Designing an antibody Fv against a bacterial AMMECR1 domain-containing protein

The target is a bacterial AMMECR1 domain-containing protein, and the sequence used here may represent just one domain of it. The binder is an antibody Fv, made of a heavy and a light variable domain.

Target sequence: MDILHPPERAFTIEELDPKNYGIIVISETGKQGLLLPDLEGVDTVEQQIMICQRKAGMSNSEKFYLKKFKVDRYPEE

Starting Fv: VH: QVQLVQSGAEVKKPGSSVKVSCKASGYTFTDYEIHWVRQAPGQGLEWMGWISLWLNSDQYNEKFKGRVTITADKSTSTAYMELSSLRSEDTAVYYCARVKKFYMYWGQGTTVTVSS VL: DIQMTQSPSSLSASVGDRVTITCKASQNIDNELAWYQQKPGKAPKSLISSASKLQSGVPSRFSGSGSGTDFTLTISSLQPEDFATYFCQQLAGGNPTFGQGTKVEIK

Computed backbone of the complex, before any changes:
Amino acid sequence: MDILHPPERAFTIEELDPKNYGIIVISETGKQGLLLPDLEGVDTVEQQIMICQRKAGMSNSEKFYLKKFKVDRYPEE
Amino acid sequence: QVQLVQSGAEVKKPGSSVKVSCKASGYTFTDYEIHWVRQAPGQGLEWMGWISLWLNSDQYNEKFKGRVTITADKSTSTAYMELSSLRSEDTAVYYCARVKKFYMYWGQGTTVTVSS
Amino acid sequence: DIQMTQSPSSLSASVGDRVTITCKASQNIDNELAWYQQKPGKAPKSLISSASKLQSGVPSRFSGSGSGTDFTLTISSLQPEDFATYFCQQLAGGNPTFGQGTKVEIK
């Protein structure tokens, strides 16, 4: 079970870490894509962003900003 | 030390354009957003837009849509703001700022005066 | 765009007074709000980040509170160097917008 902490704007690349932070991509037209942290096969911030853009249905030229969030994970056992 | 050094004051006629430069030093230029904010005489702060080189993205205040262009040159660590079709109400001090975690480090400001 | 409404637009106070300035956001911004001080002819100076986090070198008489839509900057005992204009800014949206400012004047 995952508990998501409130997201906050991310302004610099050093604030992000695919293992420790999820991200939300928000487009100028209001489309959003979210990705949880620590996903298998997602090793870079660039991968996180690209996946979020795809999930949001954003075009290649669409402008956007980011939010980051932490997750508390409670294994089922 | 972090520094943002802006180009000098400008006097412009209505209908012309101005391009203000903002040279950054003391940090990795491409890792941060650069924001542009203006302040008309006796007035408040008005956000104009930002550019992010690492995100390859930007945002503009809709008020200035079509008149403002924000660019950056990685090789000189310099950001630019160009405002076209100048009007007298564009007379203001223009600031660049680097944003880090809800903390802005401001340039010294560039006074642009638009008059006949 | 998220609108920031700041009040009052100006106030007069004496040294030693407690001063309170408020900002209201047009929508929920959680704690993504900053406070700035600006003296004439100078660029703004950061005071408070994340609604309540005091910036390094800022005197402890400054404090910030609030979350969601309603925020407050407090100066517990006004000093001569505190006569300035104060601005809030939201940093939750893609368009980080400012309140219109509050001028704190000597009575």
């Amino acid at each position: 079970m995952d508990i998501l902490h409130p997201p906050e704007r991310a302004f610099t690349i050093e604030e992000l870490d695919p293992k420790n932070y999820g991200i939300i991509v928000i487009s100028e037209t209001g489309k959003q894509g979210l990705l949880l942290p620590d996903l298998e096969g997602v090793d870079t911030v660039e991968q996180q962003i690209m996946i979020c853009q795809r999930k949001a249905g954003m075009s290649n030229s669409e402008k956007f900003y980011l939010k980051k969030f932490k997750v508390d994970r409670y294994p089922e056992e | 030390q972090v520094q943002l050094v802006q180009s000098g004051a400008e006097v412009k006629k209505p209908g012309s354009s101005v391009k203000v430069s903002c040279k950054a030093s003391g940090y990795t230029f491409t890792d941060y957003e650069i924001h542009w904010v203006r302040q008309a005489p006796g007035q408040g702060l008005e956000w104009m837009g930002w550019i992010s080189l690492w995100l390859n993205s930007d945002q503009y205040n809709e008020k200035f849509k079509g008149r403002v262009t924000i660019t950056a040159d990685k090789s000189t660590s310099t950001a630019y703001m160009e405002l076209s079709s100048l009007r007298s109400e564009d007379t203001a001090v223009y600031y660049c700022a680097r944003v880090k975690k809800f903390y802005m480090y401001w340039g010294q400001g560039t006074t642009v005066t638009v008059s006949s | 765009d998220i609108q920031m409404t700041q009040s009052p637009s100006s106030l007069s106070a004496s040294v030693g007074d407690r001063v309170t300035i408020t900002c209201k956001a047009s929508q929920n911004i959680d704690n993504e709000l900053a406070w700035y001080q600006q003296k004439p002819g100078k660029a703004p100076k950061s005071l408070i980040s994340s609604a309540s986090k005091l910036q390094s070198g800022v005197p402890s008489r400054f404090s910030g509170s609030g979350s969601g839509t309603d925020f407050t900057l407090t100066i517990s005992s006004l000093q001569p160097e505190d006569f300035a204009t104060y601005f809030c800014q939201q940093l939750a949206g893609g368009n980080p917008t400012f309140g219109q400012g509050t001028k704190v004047e000597i009575k």

The site on the target consists mainly of a loop running from Pro6 to Glu15 and a neighbouring stretch from Lys63 to Lys67, most of which is strand. It mixes hydrophobic residues, such as Phe11, Ile13 and Leu66, with charged ones, such as Glu8, Arg9 and Glu14. Residues are numbered sequentially along each chain, not by an antibody convention, and Fv residues are marked heavy or light.

All structures here, and all verdicts on whether a change strengthens, weakens or maintains binding, come from computation and not from measurement. Each variant is built on and compared with the parent sequence, meaning the best design up to that point.

1. Changing heavy serine 52 to alanine, in CDR-H2, is predicted to be beneficial. Neither side chain keeps a steady contact with the target, so the contacts do not explain the gain. Losing the hydroxyl group may help the loop settle into a useful shape, but this is conjecture. Heavy Ala52 is carried forward in the parent sequence.

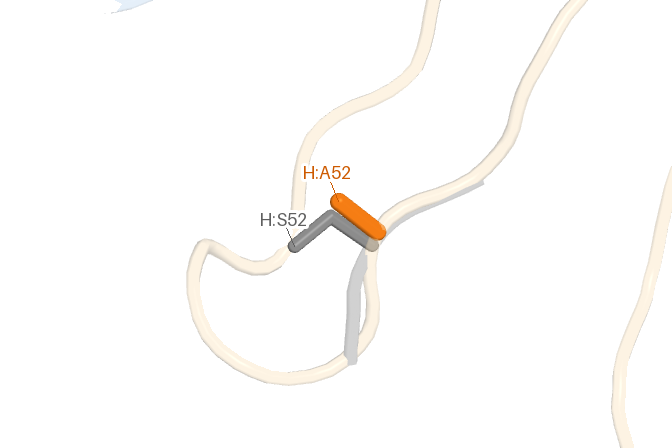
Heavy serine 52 to alanine, with the old side chain in gray and the new one in orange; target residues, blue in the close-ups, are too distant to appear here. In every panel, a dashed line is a polar contact in that particular model; the text follows the consensus of the predictions, so the two can differ.

2. Heavy tryptophan 54 to phenylalanine, also in CDR-H2, is predicted to be neutral. The tryptophan lies against target Phe11, Thr12, Ile13, Leu16 and Leu66 and forms a hydrogen bond to the Phe11 backbone. Phenylalanine keeps the packing with Phe11, Thr12 and Ile13, but it has no ring nitrogen for that bond and does not reach the leucines. Meanwhile, main-chain hydrogen bonds appear between heavy Asp31 and target Ile13 and between heavy Glu33 and target Phe11, which may offset the losses. The parent sequence stays as it is.

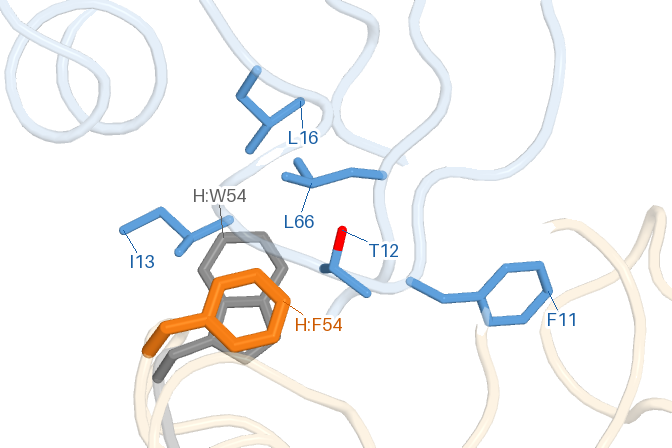
Heavy tryptophan 54 to phenylalanine, shown with target Phe11, Thr12, Ile13, Leu16 and Leu66.

3. Replacing heavy glutamate 33 with alanine, in CDR-H1, is predicted to be strongly deleterious. The glutamate forms a salt bridge with target Arg9 and rests against Phe11, and a methyl group offers neither its charge nor its reach. The variant cannot be placed reliably on the target, which suggests that this side chain helps to anchor the whole Fv. Heavy Glu33 is retained.

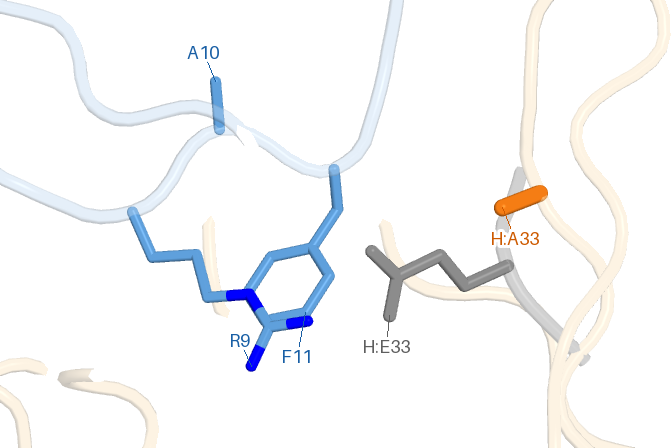
Heavy glutamate 33 to alanine, shown with target Arg9, Ala10 and Phe11.

4. For heavy valine 99 to alanine, in CDR-H3, the predicted effect is deleterious. Both residues touch target Phe11, but alanine presents less hydrophobic surface to the ring and probably leaves the space beside it underfilled. A contact can thus survive a change and still lose some of its value. The valine stays.

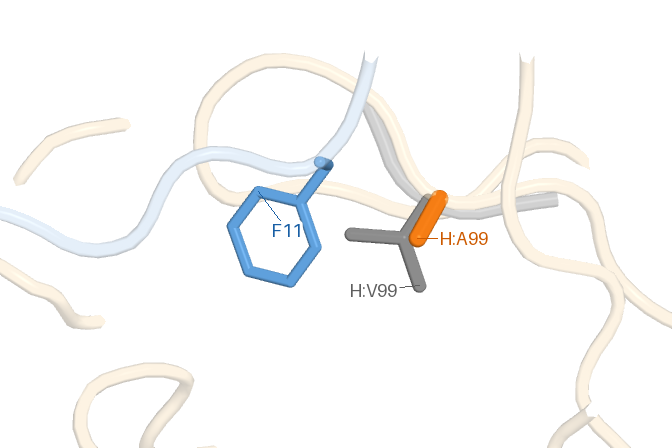
Heavy valine 99 to alanine, next to target Phe11.

5. Light leucine 91 to isoleucine, in CDR-L3, is predicted to be deleterious. This position also meets target Phe11, both before and after the change. The two side chains are isomers, so shape is a likelier cause than size: isoleucine branches at the beta carbon, next to the backbone, where extra bulk may fit poorly. The change is not kept.

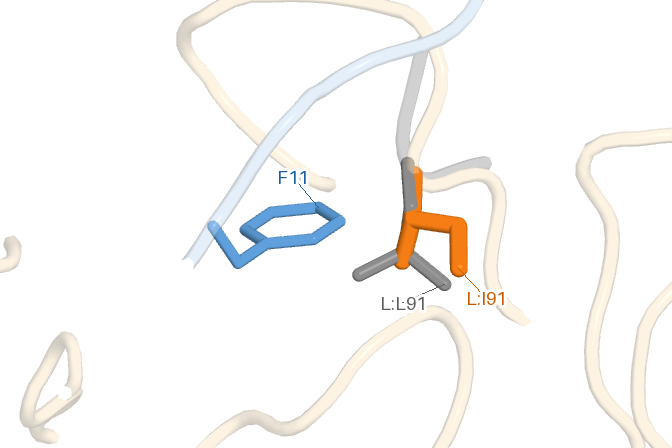
Light leucine 91 to isoleucine, next to target Phe11.

6. The change of light glycine 93 to arginine, further along CDR-L3, is predicted to be deleterious. The main-chain hydrogen bond from this position to target Arg9 persists, but the new side chain brings a positive charge close to target Lys67. Repulsion may contribute, and the loop may also depend on the small size and backbone freedom of glycine. The parent sequence keeps light Gly93.

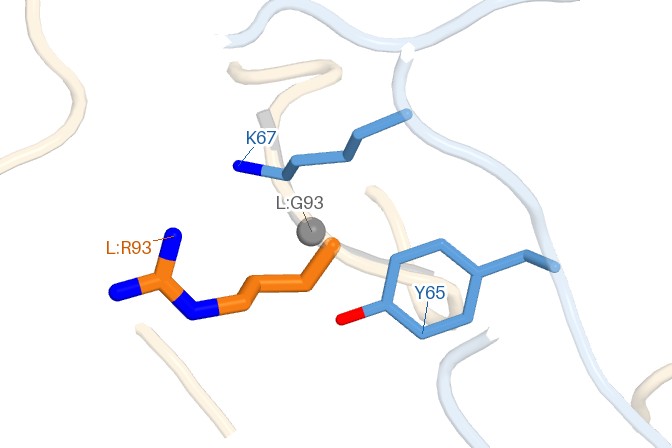
Light glycine 93 to arginine, shown with target Tyr65 and Lys67.

7. A variant combining heavy aspartate 58 to tyrosine, heavy valine 99 to tyrosine and heavy lysine 101 to tryptophan is predicted to be strongly deleterious. In the parent sequence, heavy Asp58 in CDR-H2 forms a salt bridge with target Lys63. In CDR-H3, heavy Val99 touches target Phe11, while heavy Lys101 pairs with target Glu8 and lies near the like charge of Lys68. The large aromatic replacements remove the charge pairing and may crowd the space around Phe11. No dependable model of the complex emerges, and the harm cannot be assigned to any one change. All three are discarded.

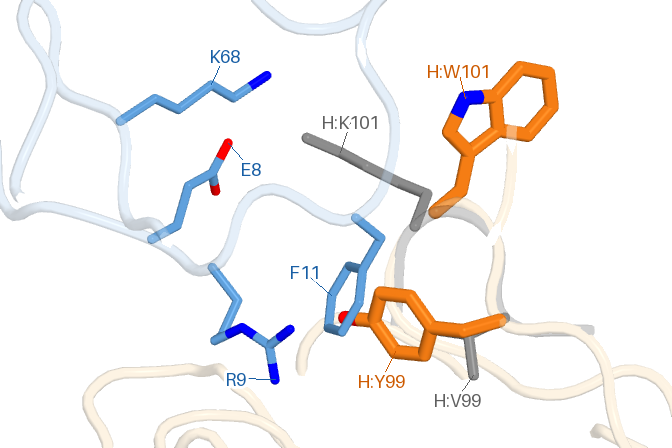
Heavy lysine 101 to tryptophan and heavy valine 99 to tyrosine, laid onto the pose of the parent sequence, with target Glu8, Arg9, Phe11 and Lys68.

8. Heavy tyrosine 32 to arginine, in CDR-H1, is predicted to be deleterious. Either side chain lies against target Thr12, and the arginine gains no salt bridge even though target Glu14 is nearby. The contacts alone do not account for the loss, although a flat, rigid ring may suit this surface better than a flexible chain does. The tyrosine remains.

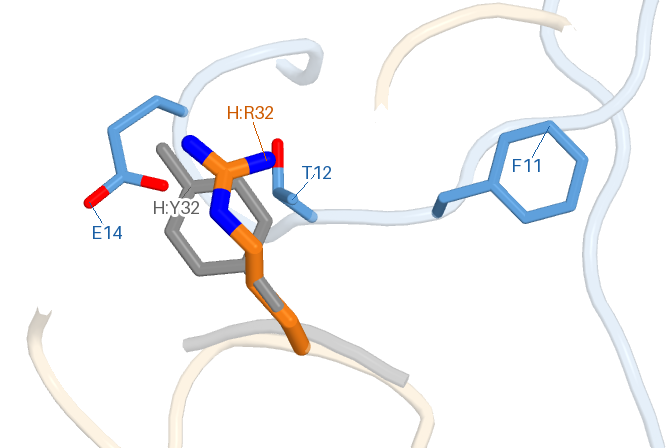
Heavy tyrosine 32 to arginine, shown with target Phe11, Thr12 and Glu14.

9. With heavy lysine 100 changed to threonine, in CDR-H3, the predicted effect is beneficial. The lysine has no lasting contact with the target and the threonine only grazes Phe11, so the clearer differences lie elsewhere. The backbone of heavy Asp31 gains hydrogen bonds to target Thr12 and to the Ile13 backbone, and the backbone of heavy Glu33 bonds to that of Phe11. At the same time, heavy Trp54 loses its hydrogen bond and packing with Phe11, and heavy Phe102 also loses touch with that residue. The shorter, uncharged side chain may let CDR-H1 seat more closely along the target loop. Heavy Thr100 joins the parent sequence.

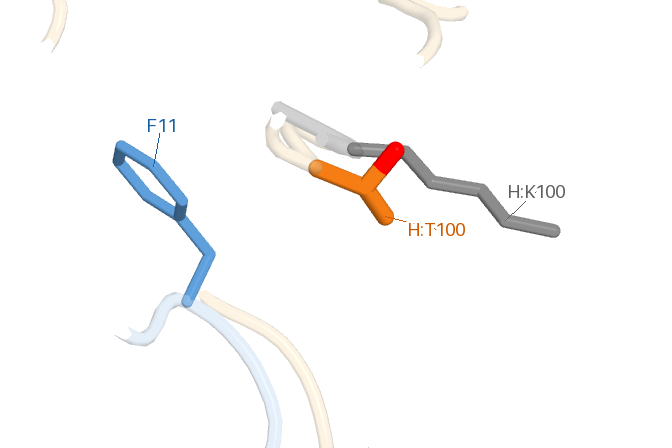
Heavy lysine 100 to threonine, near target Phe11.

10. Changing heavy tyrosine 32 to leucine is predicted to be strongly deleterious. In the current parent sequence, the tyrosine lies against target Thr12 and Glu14 and forms a hydrogen bond to Glu14, whereas leucine merely brushes Phe11 and Thr12. The main-chain hydrogen bonds of heavy Asp31 and Glu33 to the target loop disappear, although heavy Trp54 recovers its contacts with Phe11. Together with the arginine variant, this suggests that the tyrosine ring and its hydroxyl hold CDR-H1 in register with the target. Heavy Tyr32 is again retained.

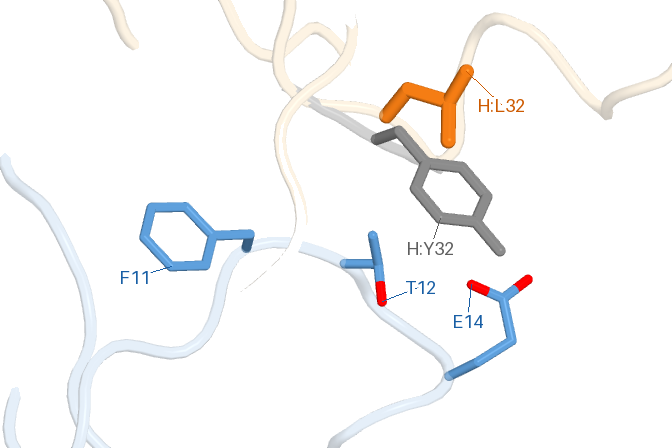
Heavy tyrosine 32 to leucine, shown with target Phe11, Thr12 and Glu14.

11. Taken together, heavy aspartate 31 to glycine, heavy tryptophan 50 to glutamine and light glycine 93 to aspartate are predicted to be deleterious. Heavy Gly31 only skims the target loop, without the backbone hydrogen bonds or the Ile13 packing of the aspartate. Heavy Gln50, in CDR-H2, gives up the tryptophan's contact with target Tyr65 for a faint one with Arg9, while light Asp93 preserves the main-chain bond to Arg9. Heavy Tyr32 also loses its hydrogen bond to target Glu14, and heavy Glu33 its backbone bond to Phe11. Heavy Trp54 gains contacts with target Ala10 and Phe11, apparently too little to compensate. The share of each change is unknown, and none is carried forward.

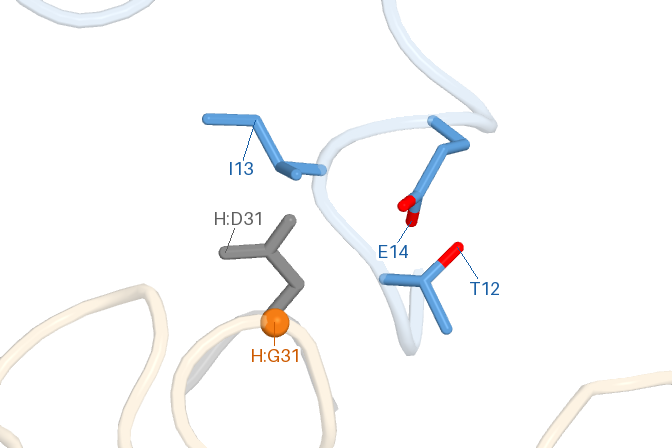
Heavy aspartate 31 to glycine, shown with target Thr12, Ile13 and Glu14.

12. Heavy leucine 55 to proline, light glutamate 32 to aspartate and light glycine 93 to aspartate make a variant that is predicted to be strongly deleterious. In the parent sequence, heavy Leu55 in CDR-H2 nestles against target Phe64 and Leu66. Light Glu32 in CDR-L1 touches target Glu8 and bonds to the Arg9 backbone, and light Gly93 also bonds to Arg9. Proline could distort CDR-H2, the shorter acid at light position 32 could fall short of its partner, and a side chain at light position 93 could strain CDR-L3. The bound arrangement is too uncertain to distinguish these possibilities, and the parent sequence stands.

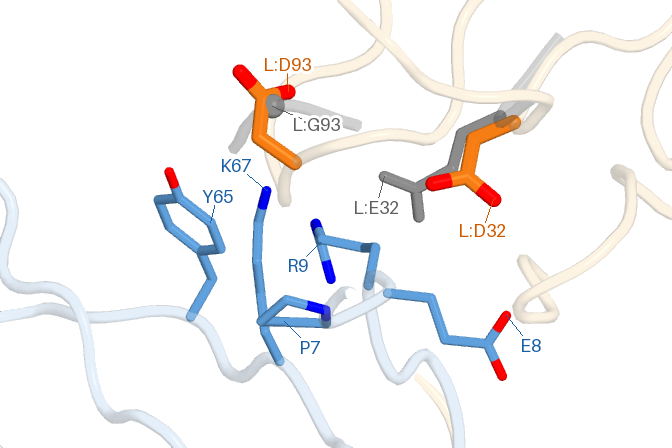
Light glutamate 32 to aspartate and light glycine 93 to aspartate, overlaid on the pose of the parent sequence, with target Pro7, Glu8, Arg9, Tyr65 and Lys67.

13. Light leucine 91 to methionine is predicted to be neutral. Methionine maintains the contact with target Phe11. Like leucine, and unlike isoleucine, it is hydrophobic without branching at the beta carbon, which supports the idea that shape near the backbone matters here. As there is no gain, the leucine stays.

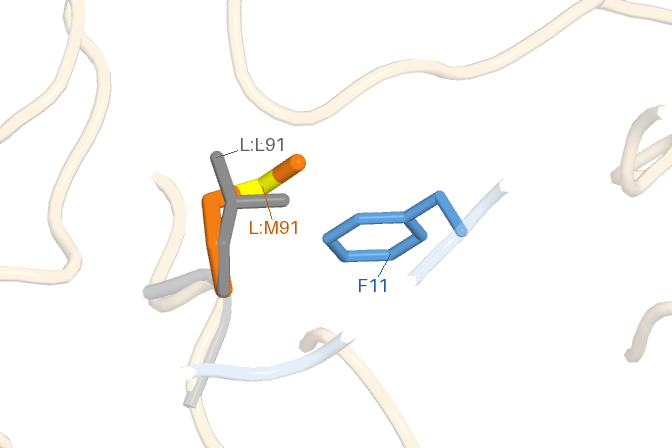
Light leucine 91 to methionine, next to target Phe11.

14. For heavy aspartate 31 to histidine, the predicted effect is neutral. The backbone hydrogen bonds to target Thr12 and Ile13 are preserved, as is the packing against Ile13. Where the aspartate holds a negative charge near target Glu14, the histidine touches that residue and forms a hydrogen bond with it. The chemistry looks better matched, but it brings no clear advantage on its own, and the parent sequence is unchanged.

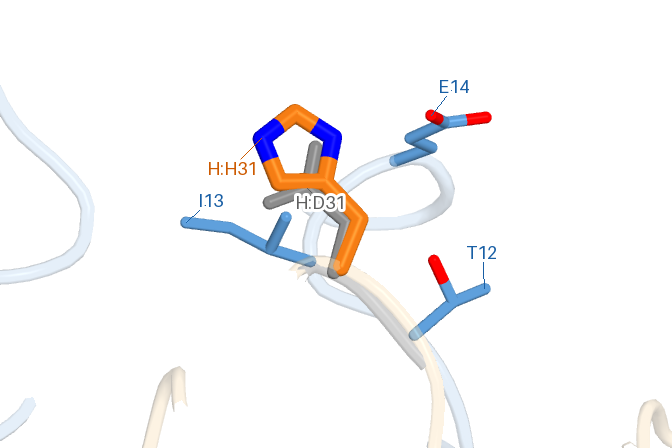
Heavy aspartate 31 to histidine, shown with target Thr12, Ile13 and Glu14.

15. The combination of heavy aspartate 31 to histidine, heavy tryptophan 54 to phenylalanine and heavy lysine 101 to asparagine is predicted to be beneficial. Heavy His31 again bonds to target Glu14. Heavy Phe54 gives up target Leu16 and Leu66, keeps Thr12 and Ile13, and gains Phe11. Heavy Asn101 exchanges the lysine's salt bridge with target Glu8 for a hydrogen bond to the Arg9 backbone while staying against Phe11, which heavy His35 now touches too. The first two changes are each neutral alone, the phenylalanine in an earlier parent sequence, but the asparagine is never tested separately. The gain may therefore come from the asparagine or from cooperation among the changes. All three are kept.

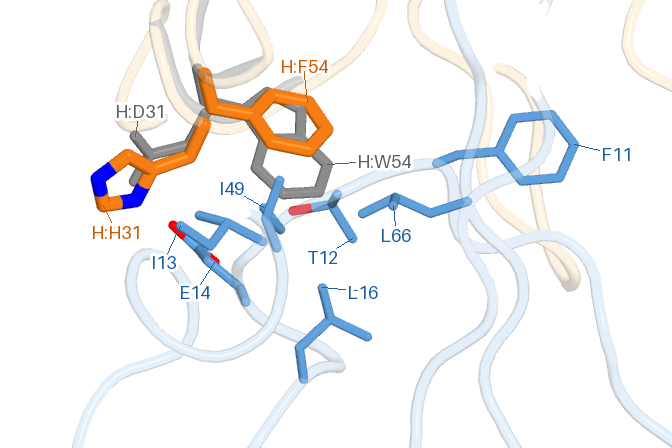
Heavy tryptophan 54 to phenylalanine and heavy aspartate 31 to histidine, shown with target Phe11, Thr12, Ile13, Glu14, Leu16, Ile49 and Leu66.

Variant 15 is the best design overall. It carries heavy His31, Ala52, Phe54, Thr100 and Asn101, with the light chain unaltered. Its interface is modelled with confidence, and it is predicted to bind far better than the starting Fv.

Final Fv: VH: QVQLVQSGAEVKKPGSSVKVSCKASGYTFTHYEIHWVRQAPGQGLEWMGWIALFLNSDQYNEKFKGRVTITADKSTSTAYMELSSLRSEDTAVYYCARVTNFYMYWGQGTTVTVSS VL: DIQMTQSPSSLSASVGDRVTITCKASQNIDNELAWYQQKPGKAPKSLISSASKLQSGVPSRFSGSGSGTDFTLTISSLQPEDFATYFCQQLAGGNPTFGQGTKVEIK

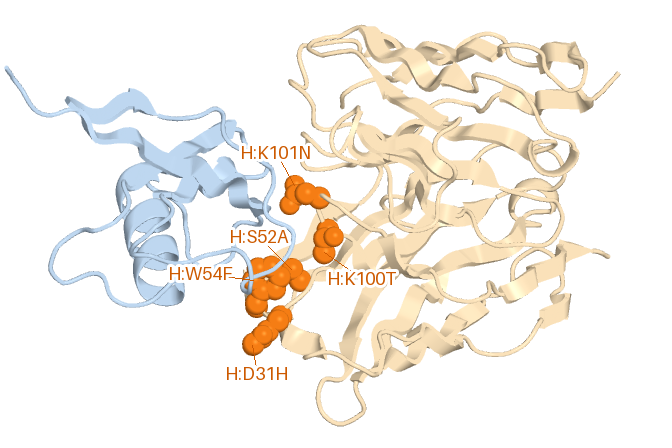
The final complex, with the target in pale blue, the Fv in pale orange and the side chains that differ from the start as orange spheres.

For this target, the predictions favor a binder that surrounds Phe11 with closely fitted side chains: valine at heavy 99, and leucine or methionine at light 91. They also favor a CDR-H1 that pairs its backbone with the target loop from Phe11 to Ile13, with glutamate at heavy 33 to meet Arg9 and tyrosine at heavy 32 to meet Thr12 and Glu14. Alanine at heavy 52 and threonine at heavy 100 help despite having little or no direct contact. Histidine at heavy 31, phenylalanine at heavy 54 and asparagine at heavy 101 are favored as a set.

Along the target stretch from Lys63 to Lys67, the best model retains hydrophobic heavy Trp50 and Leu55, hydrogen bonds from heavy Ser57 and the light Ala92 backbone, and the salt bridge from heavy Asp58. Light Glu32, Gly93 and Gly94 hold target Arg9 through hydrogen bonds. Of these positions, only light 93 is tested alone, so the individual worth of the others is uncertain.

The predictions argue against removing the acid at heavy 33, replacing the ring at heavy 32, shrinking heavy 99, introducing beta branching at light 91 and placing a positive side chain at light 93 near target Lys67. They also discourage installing several bulky aromatic residues at once in CDR-H2 and CDR-H3.